Mutating a minibinder against haloacid dehalogenase

The target is haloacid dehalogenase from Bacteria candidate phyla: MITPEAIISDADGTLVDTLHLIRHGQYETAMTYLTQKGVDPVHVPDYETYEALLNQTVGGSARDTLEKTVTLLYRDQPHHLQGLDFDELHEIS

The starting minibinder is: SPPPIIFRLIKEGDRVVLRREDDPGKSKALPLSEFIRLYNSPRTKAEFAEALKKHPALSELLKGKRVAVQNFPFPGEPQ

Folding the sequences together gives this model.
């Protein structure tokens, strides 16, 4: 066990709450975009599923992370990816 | 052994401030958007702590220390 010499904390929870709101807002925008592009609502994931996939992406730009997450989401059903414009999605996120 | 040094992360508008609790004059800041990127990239608390420690805006306060984070949710990890 390694004992830390410094602990970084969001002790009042305000920053973590802000991060959750931003992540959830980005999720809602991405899912609205998928629906507008014709993805059936039954194939639109809930936030928890999306967040789990988001956490699997390797670091990079927000645009790259968004593309990787959606690509991973539909890796077994790639027809859902047709017609998507990730530059457009990033701009509205 | 001495207790760890506590740093607080504080949202101030569109910036995030890292401030040492027992010496508030020791503080550094980065844009909120950059902090969000640092939080979204790592898969674990340990990776997040290292990302913060390595960030040029924060490294002066954190270099040379074993750093941990608390109260940041990561899948499958305690707060």
């Amino acid at each position: 066990m390694i004992t830390p010499e410094a602990i970084i904390s969001d002790a009042d929870g305000t920053l973590v709450d802000t991060l959750h709101l931003i992540r959830h807002g980005q999720y809602e925008t991405a899912m609205t975009y998928l629906t507008q592009k014709g993805v059936d609502p039954v194939h639109v994931p809930d936030y928890e599923t999306y967040e789990a996939l988001l956490n699997q992406t390797v670091g990079g730009s927000a645009r790259d992370t968004l593309e990787k997450t959606v690509t991973l989401l539909y890796r077994d059903q790639p027809h859902h990816l047709q017609g998507l414009d990730f530059d457009e999605l990033h701009e509205i996120s | 052994s001495p207790p760890p040094i506590i740093f607080r992360l504080i949202k101030e508008g569109d910036r995030v401030v890292l401030r040492r609790e027992d010496d508030p004059g020791k503080s550094k800041a980065l844009p909120l958007s950059e902090f969000i990127r640092l939080y979204n990239s790592p898969r674990t608390k340990a990776e997040f702590a290292e990302a913060l420690k390595k960030h040029p805006a924060l490294s002066e306060l954190l270099k040379g220390k074993r750093v941990a984070v608390q109260n940041f949710p990561f899948p499958g990890e305690p707060q």

All structures and changes in binding described here are computed predictions, untested by measurement.

True or false: lysine in place of Ile36 and leucine in place of Ser41 strengthen predicted binding? Both sit in the helix of the starting binder, the first incumbent, which has no reliable placement on the target.

Result: False; predicted binding is essentially unchanged. There is still no dependable interface to interpret, and neither mutation is kept.

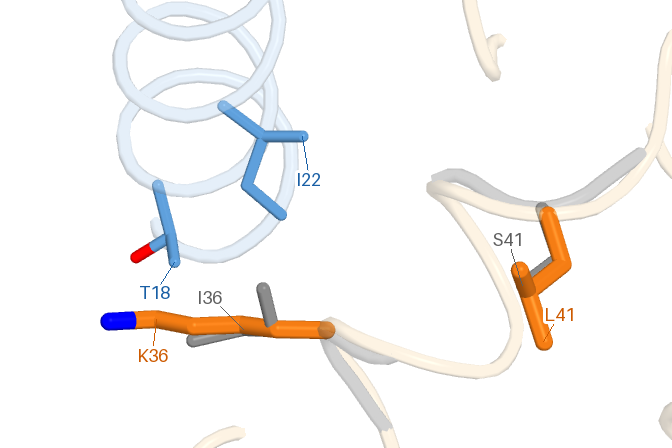
Lysine in place of Ile36 and leucine in place of Ser41 with target Thr18 and Ile22, the old binder overlaid on the new pose (old side chains gray, new ones orange, target residues blue). In every panel, a dashed line is a polar contact in that particular model; the discussion ignores those that don't recur across predictions.

Would one anticipate weaker predicted binding with lysine in place of Arg8, glutamate in place of Gln70 and glutamine in place of Asn71? The first two lie in binder strands and the third in a loop, all without established contacts.

Result: No; better binding is predicted, and this design becomes the incumbent. Lys8 hydrogen-bonds to target Ser9, Glu70 rests on target Ile7 and pairs backbones with target Ile8, and Gln71 bonds to the backbone of target Asp10. Together they may help align the binder with this target strand.

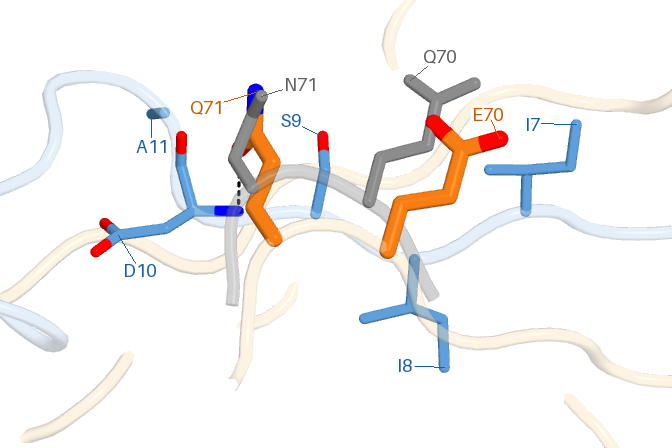
Glutamate in place of Gln70 and glutamine in place of Asn71, with target Ile7 through Ala11.

In the model, do valine in place of Ile36, glutamate in place of Asn40 and aspartate in place of Glu77 tighten or loosen the complex? Ile36 touches target Leu19 and Ile22, while helix residue Asn40 and loop residue Glu77 have no lasting partners.

Result: They tighten the modelled complex, and all three are kept. Val36 retains both hydrophobic contacts, Glu40 grazes target Gln26, and Asp77 stays free. Binder Leu32 now meets target Thr18, suggesting that the two helices fit together better.

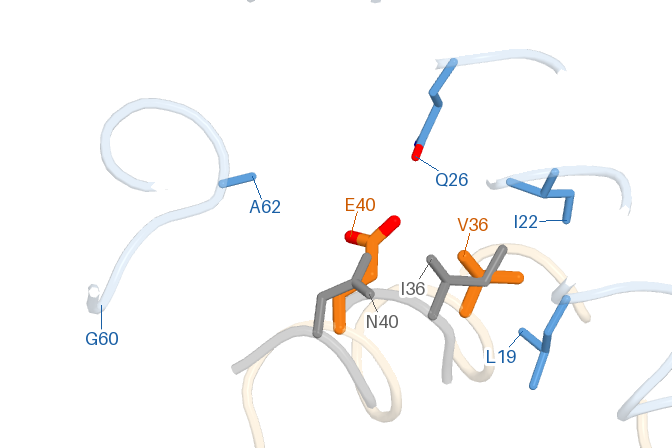
Valine in place of Ile36 and glutamate in place of Asn40, with target Leu19, Ile22 and Gln26.

True or false: alanine in place of Ser41, alanine in place of Pro42 and tyrosine in place of Leu62 improve predicted binding? Of these, only loop residue Leu62 has a steady contact, with target Ile8.

Result: False; predicted binding weakens, and the incumbent stays. Tyr62 still meets target Ile8 and Ala41 brushes target Gly60, but binder Arg43 loses its bond to the backbone of target Thr57. Despite gains elsewhere, the larger ring or the missing proline may unsettle the loops.

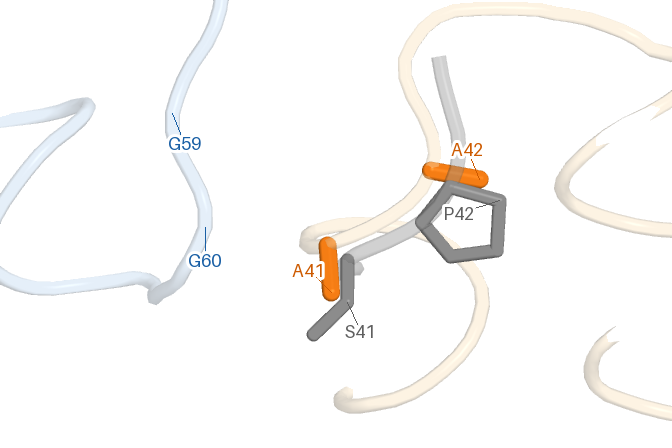
Alanine in place of both Ser41 and Pro42, with target Gly59 and Gly60.

Is poorer binding expected with threonine in place of Ile10, phenylalanine in place of Leu32 and tyrosine in place of Gln71? Strand residue Ile10 skims target Ala11 and Leu15, helix residue Leu32 touches target Thr18, and Gln71 bonds to target Asp10.

Result: Yes, weaker binding is predicted, so none is kept. Phe32 adds target Leu15 as Thr10 leaves it, and Tyr71 trades the hydrogen bond for contact with target Ser9. Binder Lys11 and Arg43 also lose contacts, so the cost may be spread across the interface.

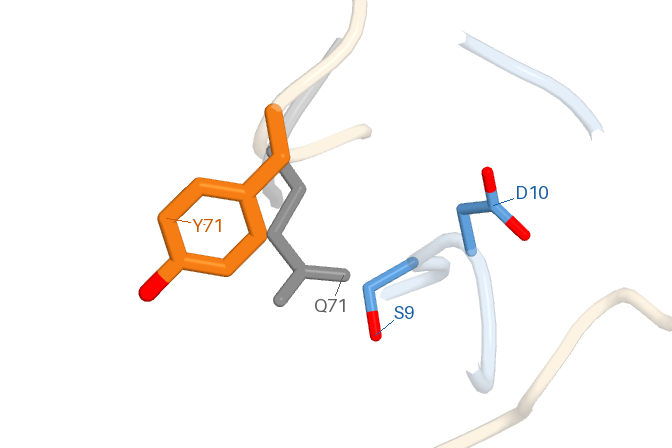
Tyrosine in place of Gln71, with target Ser9 and Asp10.

Is the computed complex tighter or looser with phenylalanine in place of Pro4, aspartate in place of Lys8 and histidine in place of Val67? Loop residue Pro4 lies against target Glu5 and Ile7, Lys8 engages target Ser9 and Ala11, and strand residue Val67 touches target Ile8.

Result: The computed complex loosens, and the incumbent stands. Phe4 and His67 keep the old partners, but Asp8 loses the hydrogen bond to target Ser9. That loss, or a polar histidine against hydrophobic target Ile8, could be responsible.

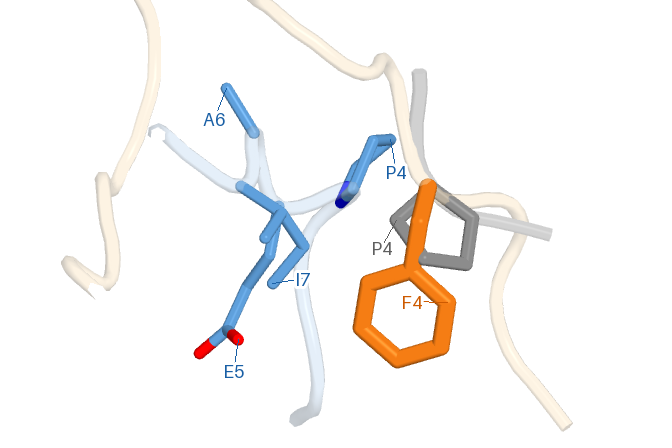
Phenylalanine in place of binder Pro4, with target Pro4 through Ile7.

True or false: tyrosine in place of Leu9, tyrosine in place of Arg66 and lysine in place of Glu70 strengthen modelled binding? All three original residues pair with the target's backbone. Leu9 also touches target Ile8 and Leu15, loop residue Arg66 forms a salt bridge with target Glu5, and Glu70 touches target Ile7.

Result: False; modelled binding is far weaker, and the design is dropped. It has no reliable placement. Crowding at position 9 and removal of the salt bridge are plausible causes.

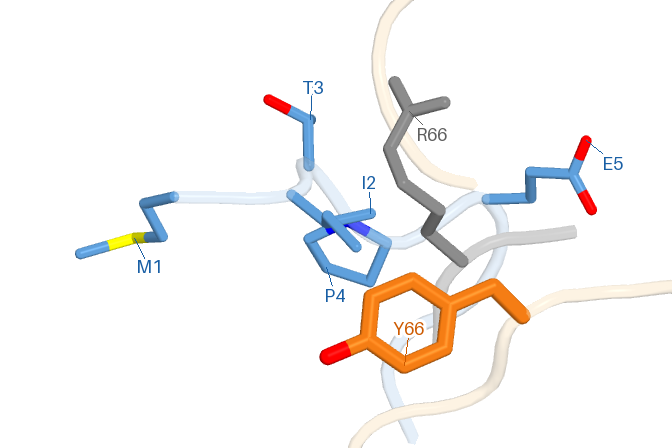
Tyrosine in place of Arg66, with target Met1 through Glu5.

Would one anticipate weaker predicted binding from alanine in place of Ser41 and tyrosine in place of Leu62, with Pro42 retained? Ser41 has no regular partner, and Leu62 leans on target Ile8.

Result: Yes, weaker binding is predicted, and the incumbent remains. Ala41 grazes target Gly59 and Tyr62 keeps target Ile8, but binder Leu18 loses that isoleucine and binder Lys11 leaves target Thr14 and Leu15. The pair is unfavorable even with the proline present, perhaps because tyrosine displaces its neighbors.

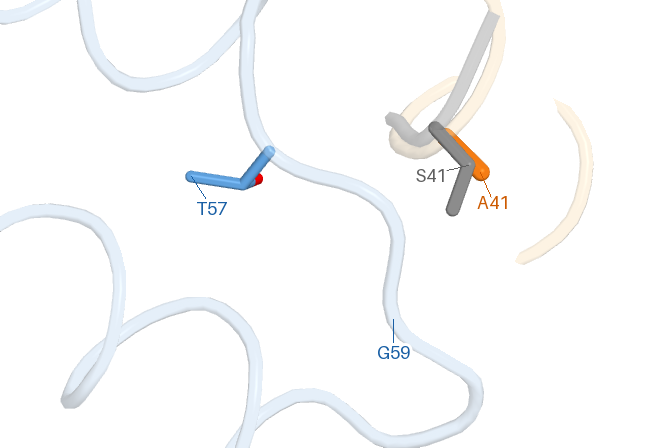
Alanine in place of Ser41 with target Thr57 and Gly59, the old binder overlaid on the new pose.

In the model, do phenylalanine in place of Leu9 and glutamine in place of Phe72 tighten or loosen the complex? Leu9 pairs backbones with target Ser9 and Ala11, while loop residue Phe72 covers target Asp10, Leu15, Val16 and Leu19.

Result: They loosen the modelled complex and are discarded. Phe9 reaches target Thr14 but gives up the original backbone pairing, and Gln72 holds no lasting contact. Both disturbed pairing and an uncovered hydrophobic patch probably contribute.

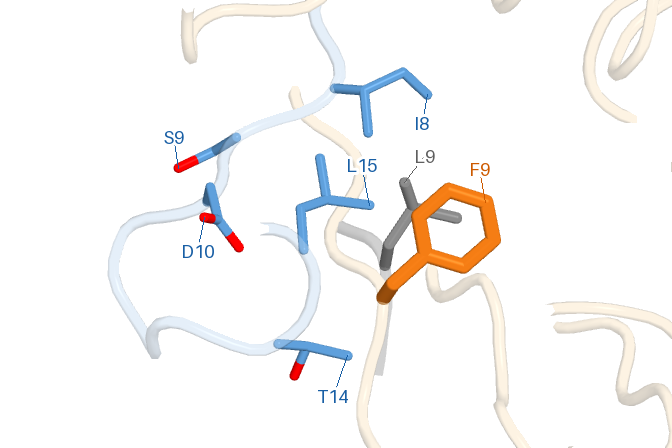
Phenylalanine in place of Leu9, with target Ile8, Ser9, Thr14 and Leu15.

True or false: aspartate in place of Phe7 and glycine in place of Val16 improve predicted binding? In the binder's sheet, Phe7 touches target Ala6 and Ile8 and pairs backbones with target Ile7 and Ser9, while Val16 meets target Leu15.

Result: False; predicted binding falls sharply, and neither is kept. The model can no longer place the binder with confidence. A charge in a hydrophobic site and a flexible glycine in a strand may undermine both interface and fold.

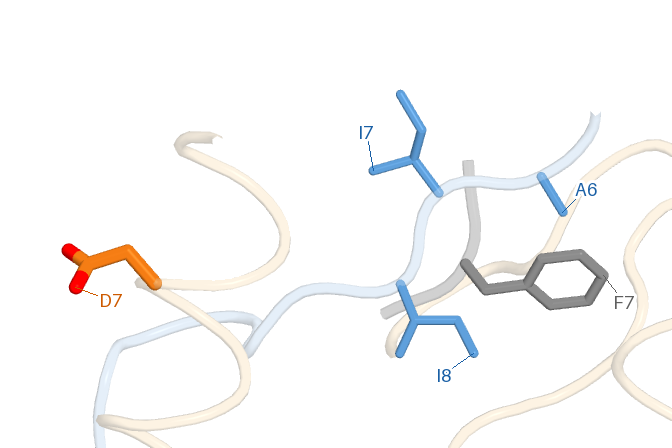
Aspartate in place of Phe7 with target Ala6 through Ile8, the variant overlaid on the earlier pose.

Is poorer binding expected with tyrosine in place of Phe7, valine in place of Tyr39 and isoleucine in place of Arg43? Phe7 lines the target strand, helix residue Tyr39 touches target Leu19, and loop residue Arg43 bonds to the backbone of target Thr57.

Result: Yes, weaker binding is predicted, leaving the incumbent unchanged. Tyr7 preserves the old contacts and Val39 adds target Leu15 and Ile22, but Ile43, now against target Gly59, has no side-chain hydrogen-bond donor. Binder Lys8 and Leu9 also lose bonds to target Ser9 and Ala11, suggesting a shifted strand.

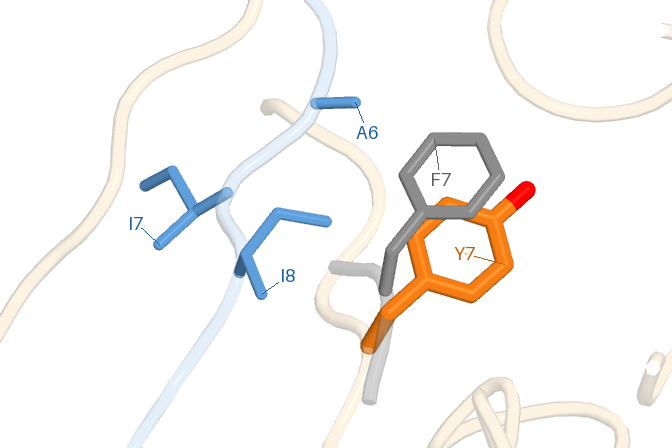
Tyrosine in place of Phe7, with target Ala6 through Ile8.

Does the modelled complex tighten or loosen with glutamine in place of Phe35, glutamate in place of Arg66 and asparagine in place of Gln71? Helix residue Phe35 rests on target Leu15, Arg66 pairs its charge with target Glu5, and Gln71 bonds to target Asp10.

Result: It loosens greatly in the model, and the design is set aside. No trustworthy arrangement emerges. Glu66 may repel target Glu5, and glutamine is probably a poor cover for target Leu15.

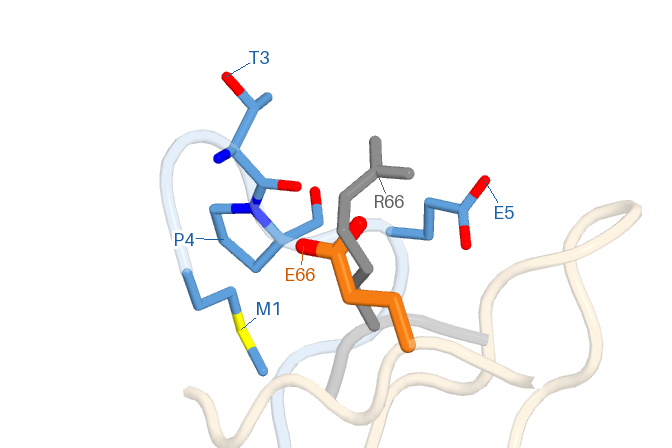
Glutamate in place of Arg66 with target Thr3, Pro4 and Glu5, the variant overlaid on the earlier pose.

True or false: methionine in place of Arg66, leucine in place of Glu70 and leucine in place of Pro75 strengthen computed binding? Arg66 bonds to target Thr3 and Glu5, Glu70 lies on target Ile7, and loop residue Pro75 touches target Asn55.

Result: False; computed binding weakens, and none is retained. Backbone pairing survives, Met66 lies along target Ile2 through Pro4, and Leu75 adds target Glu51 and Ala52. The extra packing apparently fails to repay the lost salt bridge and the lost hydrogen bond to target Thr3.

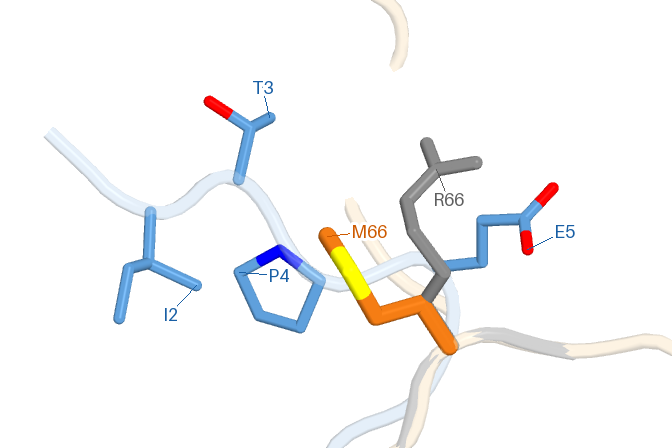
Methionine in place of Arg66 with target Ile2 through Glu5, the old binder overlaid on the new pose.

Would one anticipate weaker predicted binding with arginine in place of Ile6 and alanine in place of Ser41? Strand residue Ile6 touches target Ile7, while Ser41 makes no consistent contact.

Result: No; better binding is predicted, making this the incumbent. Arg6 only brushes target Ile7, and Ala41 skims target Val58 through Gly60. Binder Glu40 gains a hydrogen bond to target Gln26, and binder Arg43 moves its bond from target Thr57 to Val58. The helix end may sit better, which would point to Tyr62 as the trouble in earlier Ala41 designs, though Arg6 could also be helping.

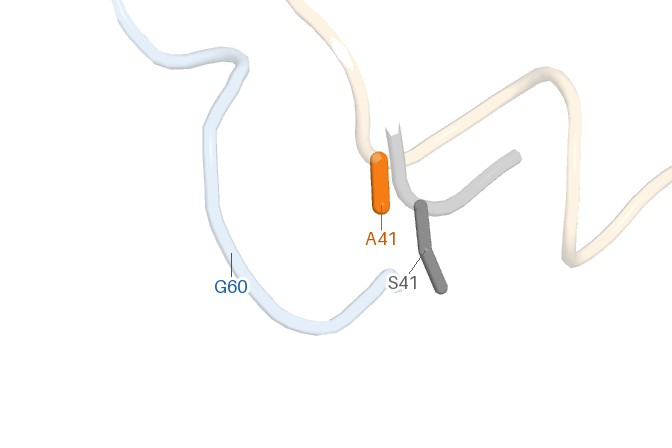
Alanine in place of Ser41, with target Gly60.

In the model, do phenylalanine in place of Val36, methionine in place of Glu40 and valine in place of Ala68 tighten or loosen the complex? Val36 touches target Ile22, Glu40 bonds to target Gln26, and strand residue Ala68 touches target Pro4 and pairs backbones with target Ala6 and Ile8.

Result: They loosen the modelled complex greatly and are rejected. Val68 keeps the pairing, and Phe36 and Met40 reach target Arg23, but the bond to target Gln26 disappears and binder Arg43 and Pro75 leave target Val58. Added bulk may push the binder off that target loop.

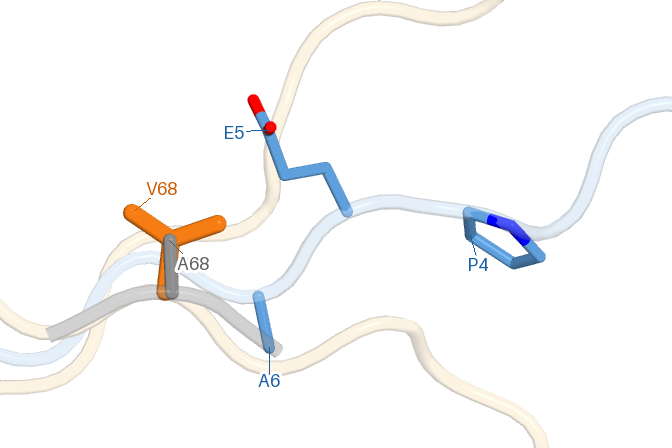
Valine in place of Ala68, with target Pro4 through Ala6.

True or false: valine in place of Ile5 and aspartate in place of Glu40 improve predicted binding? Strand residue Ile5 pairs backbones with target Glu5 and Ile7, and Glu40 bonds to target Gln26.

Result: False; predicted binding weakens, and the incumbent holds. Val5 keeps the pairing, while Asp40 exchanges target Gln26 for a salt bridge with target Arg23. Binder Arg43 slips back from target Val58 to Thr57, so the shorter acid may draw the helix into a poorer position.

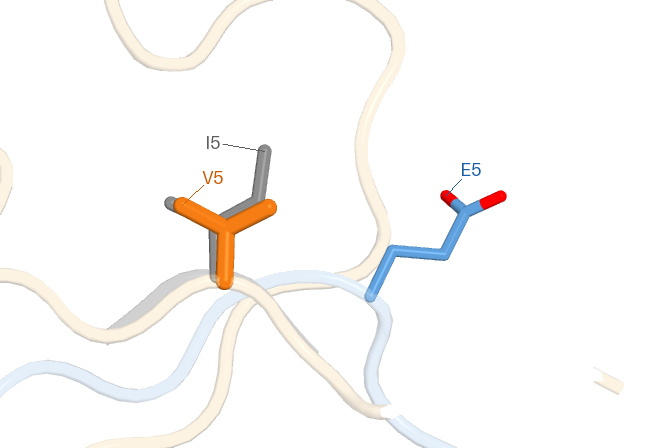
Valine in place of Ile5, with target Glu5.

Is poorer binding expected with lysine in place of Pro42 and glycine in place of Gln71? Both are in loops, with Pro42 grazing target Val58 and Gln71 bonding to the backbone of target Asp10.

Result: No; better binding is expected, and both mutations join the incumbent. Lys42 and Gly71 make only glancing contact with target Val58 and Val16, respectively, and binder Val36 regains target Leu19. With a hydrogen bond and other packing lost, the contacts do not explain the gain.

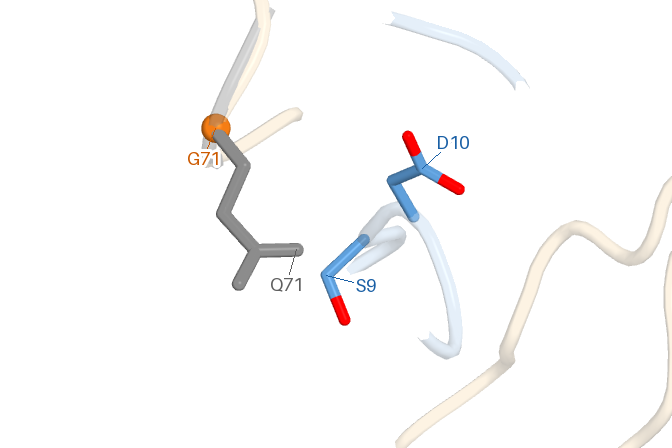
Glycine in place of Gln71, with target Ser9 and Asp10.

Is the computed complex tighter or looser with glycine in place of Ala41 and tyrosine in place of Lys65? Ala41 lightly touches target Gly59 and Gly60, and loop residue Lys65 rests on target Ala6.

Result: The computed complex is much looser, so neither is kept. Gly41 stays near the same loop, and Tyr65 adds target Pro4. These contacts leave the large drop unexplained, although glycine may destabilize the helix.

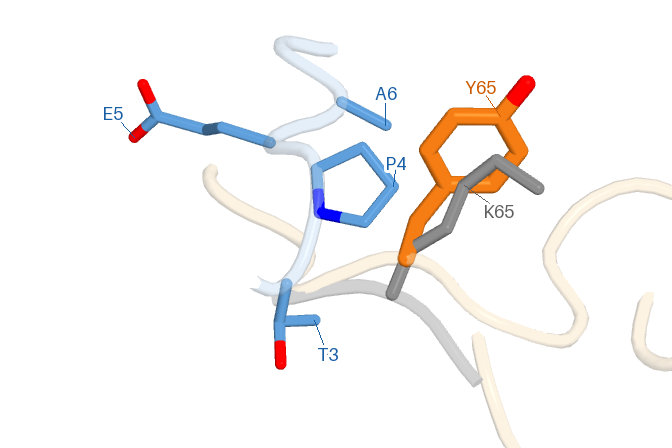
Tyrosine in place of Lys65, with target Thr3 through Ala6.

True or false: glycine in place of Ala41 and leucine in place of Lys65 strengthen predicted binding? Again, Ala41 borders target Gly59 and Gly60, and Lys65 touches target Ala6.

Result: False; predicted binding is far weaker, and the incumbent stays. The variant cannot be placed reliably. Both Gly41 designs also remove Lys65, so either change could be the cause.

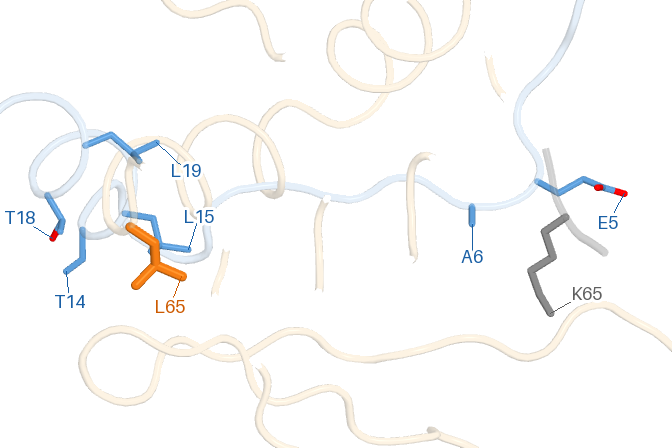
Leucine in place of Lys65 with target Glu5, Ala6, Thr14 and Leu15, the variant overlaid on the earlier pose.

The best design carries Arg6, Lys8, Val36, Glu40, Ala41, Lys42, Glu70, Gly71 and Asp77. It has a confidently modelled interface and is predicted to bind far better than the start: SPPPIRFKLIKEGDRVVLRREDDPGKSKALPLSEFVRLYEAKRTKAEFAEALKKHPALSELLKGKRVAVEGFPFPGDPQ

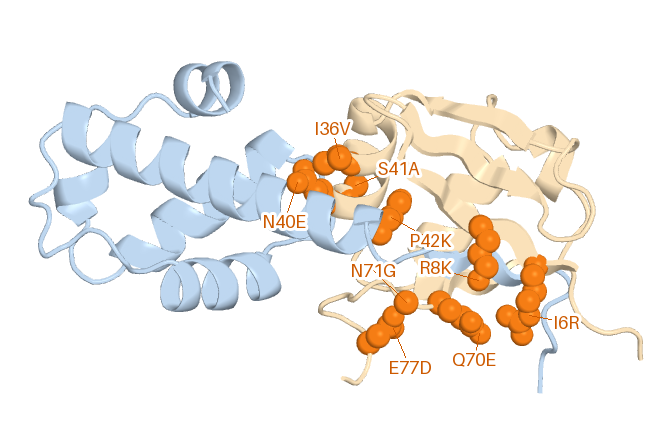
The final complex, with the target pale blue, the binder pale orange and side chains that differ from the start as orange spheres.

What does this target want from a binder? The predictions favor backbone pairing along target Glu5 through Ala11, supplied by binder Ile5, Phe7 and Leu9 on one side and Arg66, Ala68 and Glu70 on the other. They also favor hydrophobic cover: binder Phe7, Leu9, Leu18, Leu62 and Val67 surround target Ile8, while binder Val16, Phe35, Val36, Tyr39 and Phe72 cover the target helix at Leu15, Leu19 and Ile22.

Around that core, the preferred polar partners are binder Lys8 for target Ser9, Arg66 for target Glu5, Glu40 for target Gln26, and Arg43 for the target backbone at Asn55 and Val58. Alanine suits binder position 41, and position 71 needs no side-chain hydrogen bond.

The predictions disfavor designs with aromatic rings at binder positions 9, 36 or 62, polar replacements for Phe7, Phe35 or Phe72, loss of Arg66, or Gly41 combined with loss of Lys65. Because the mutations come in groups, each preference at a single position remains an inference.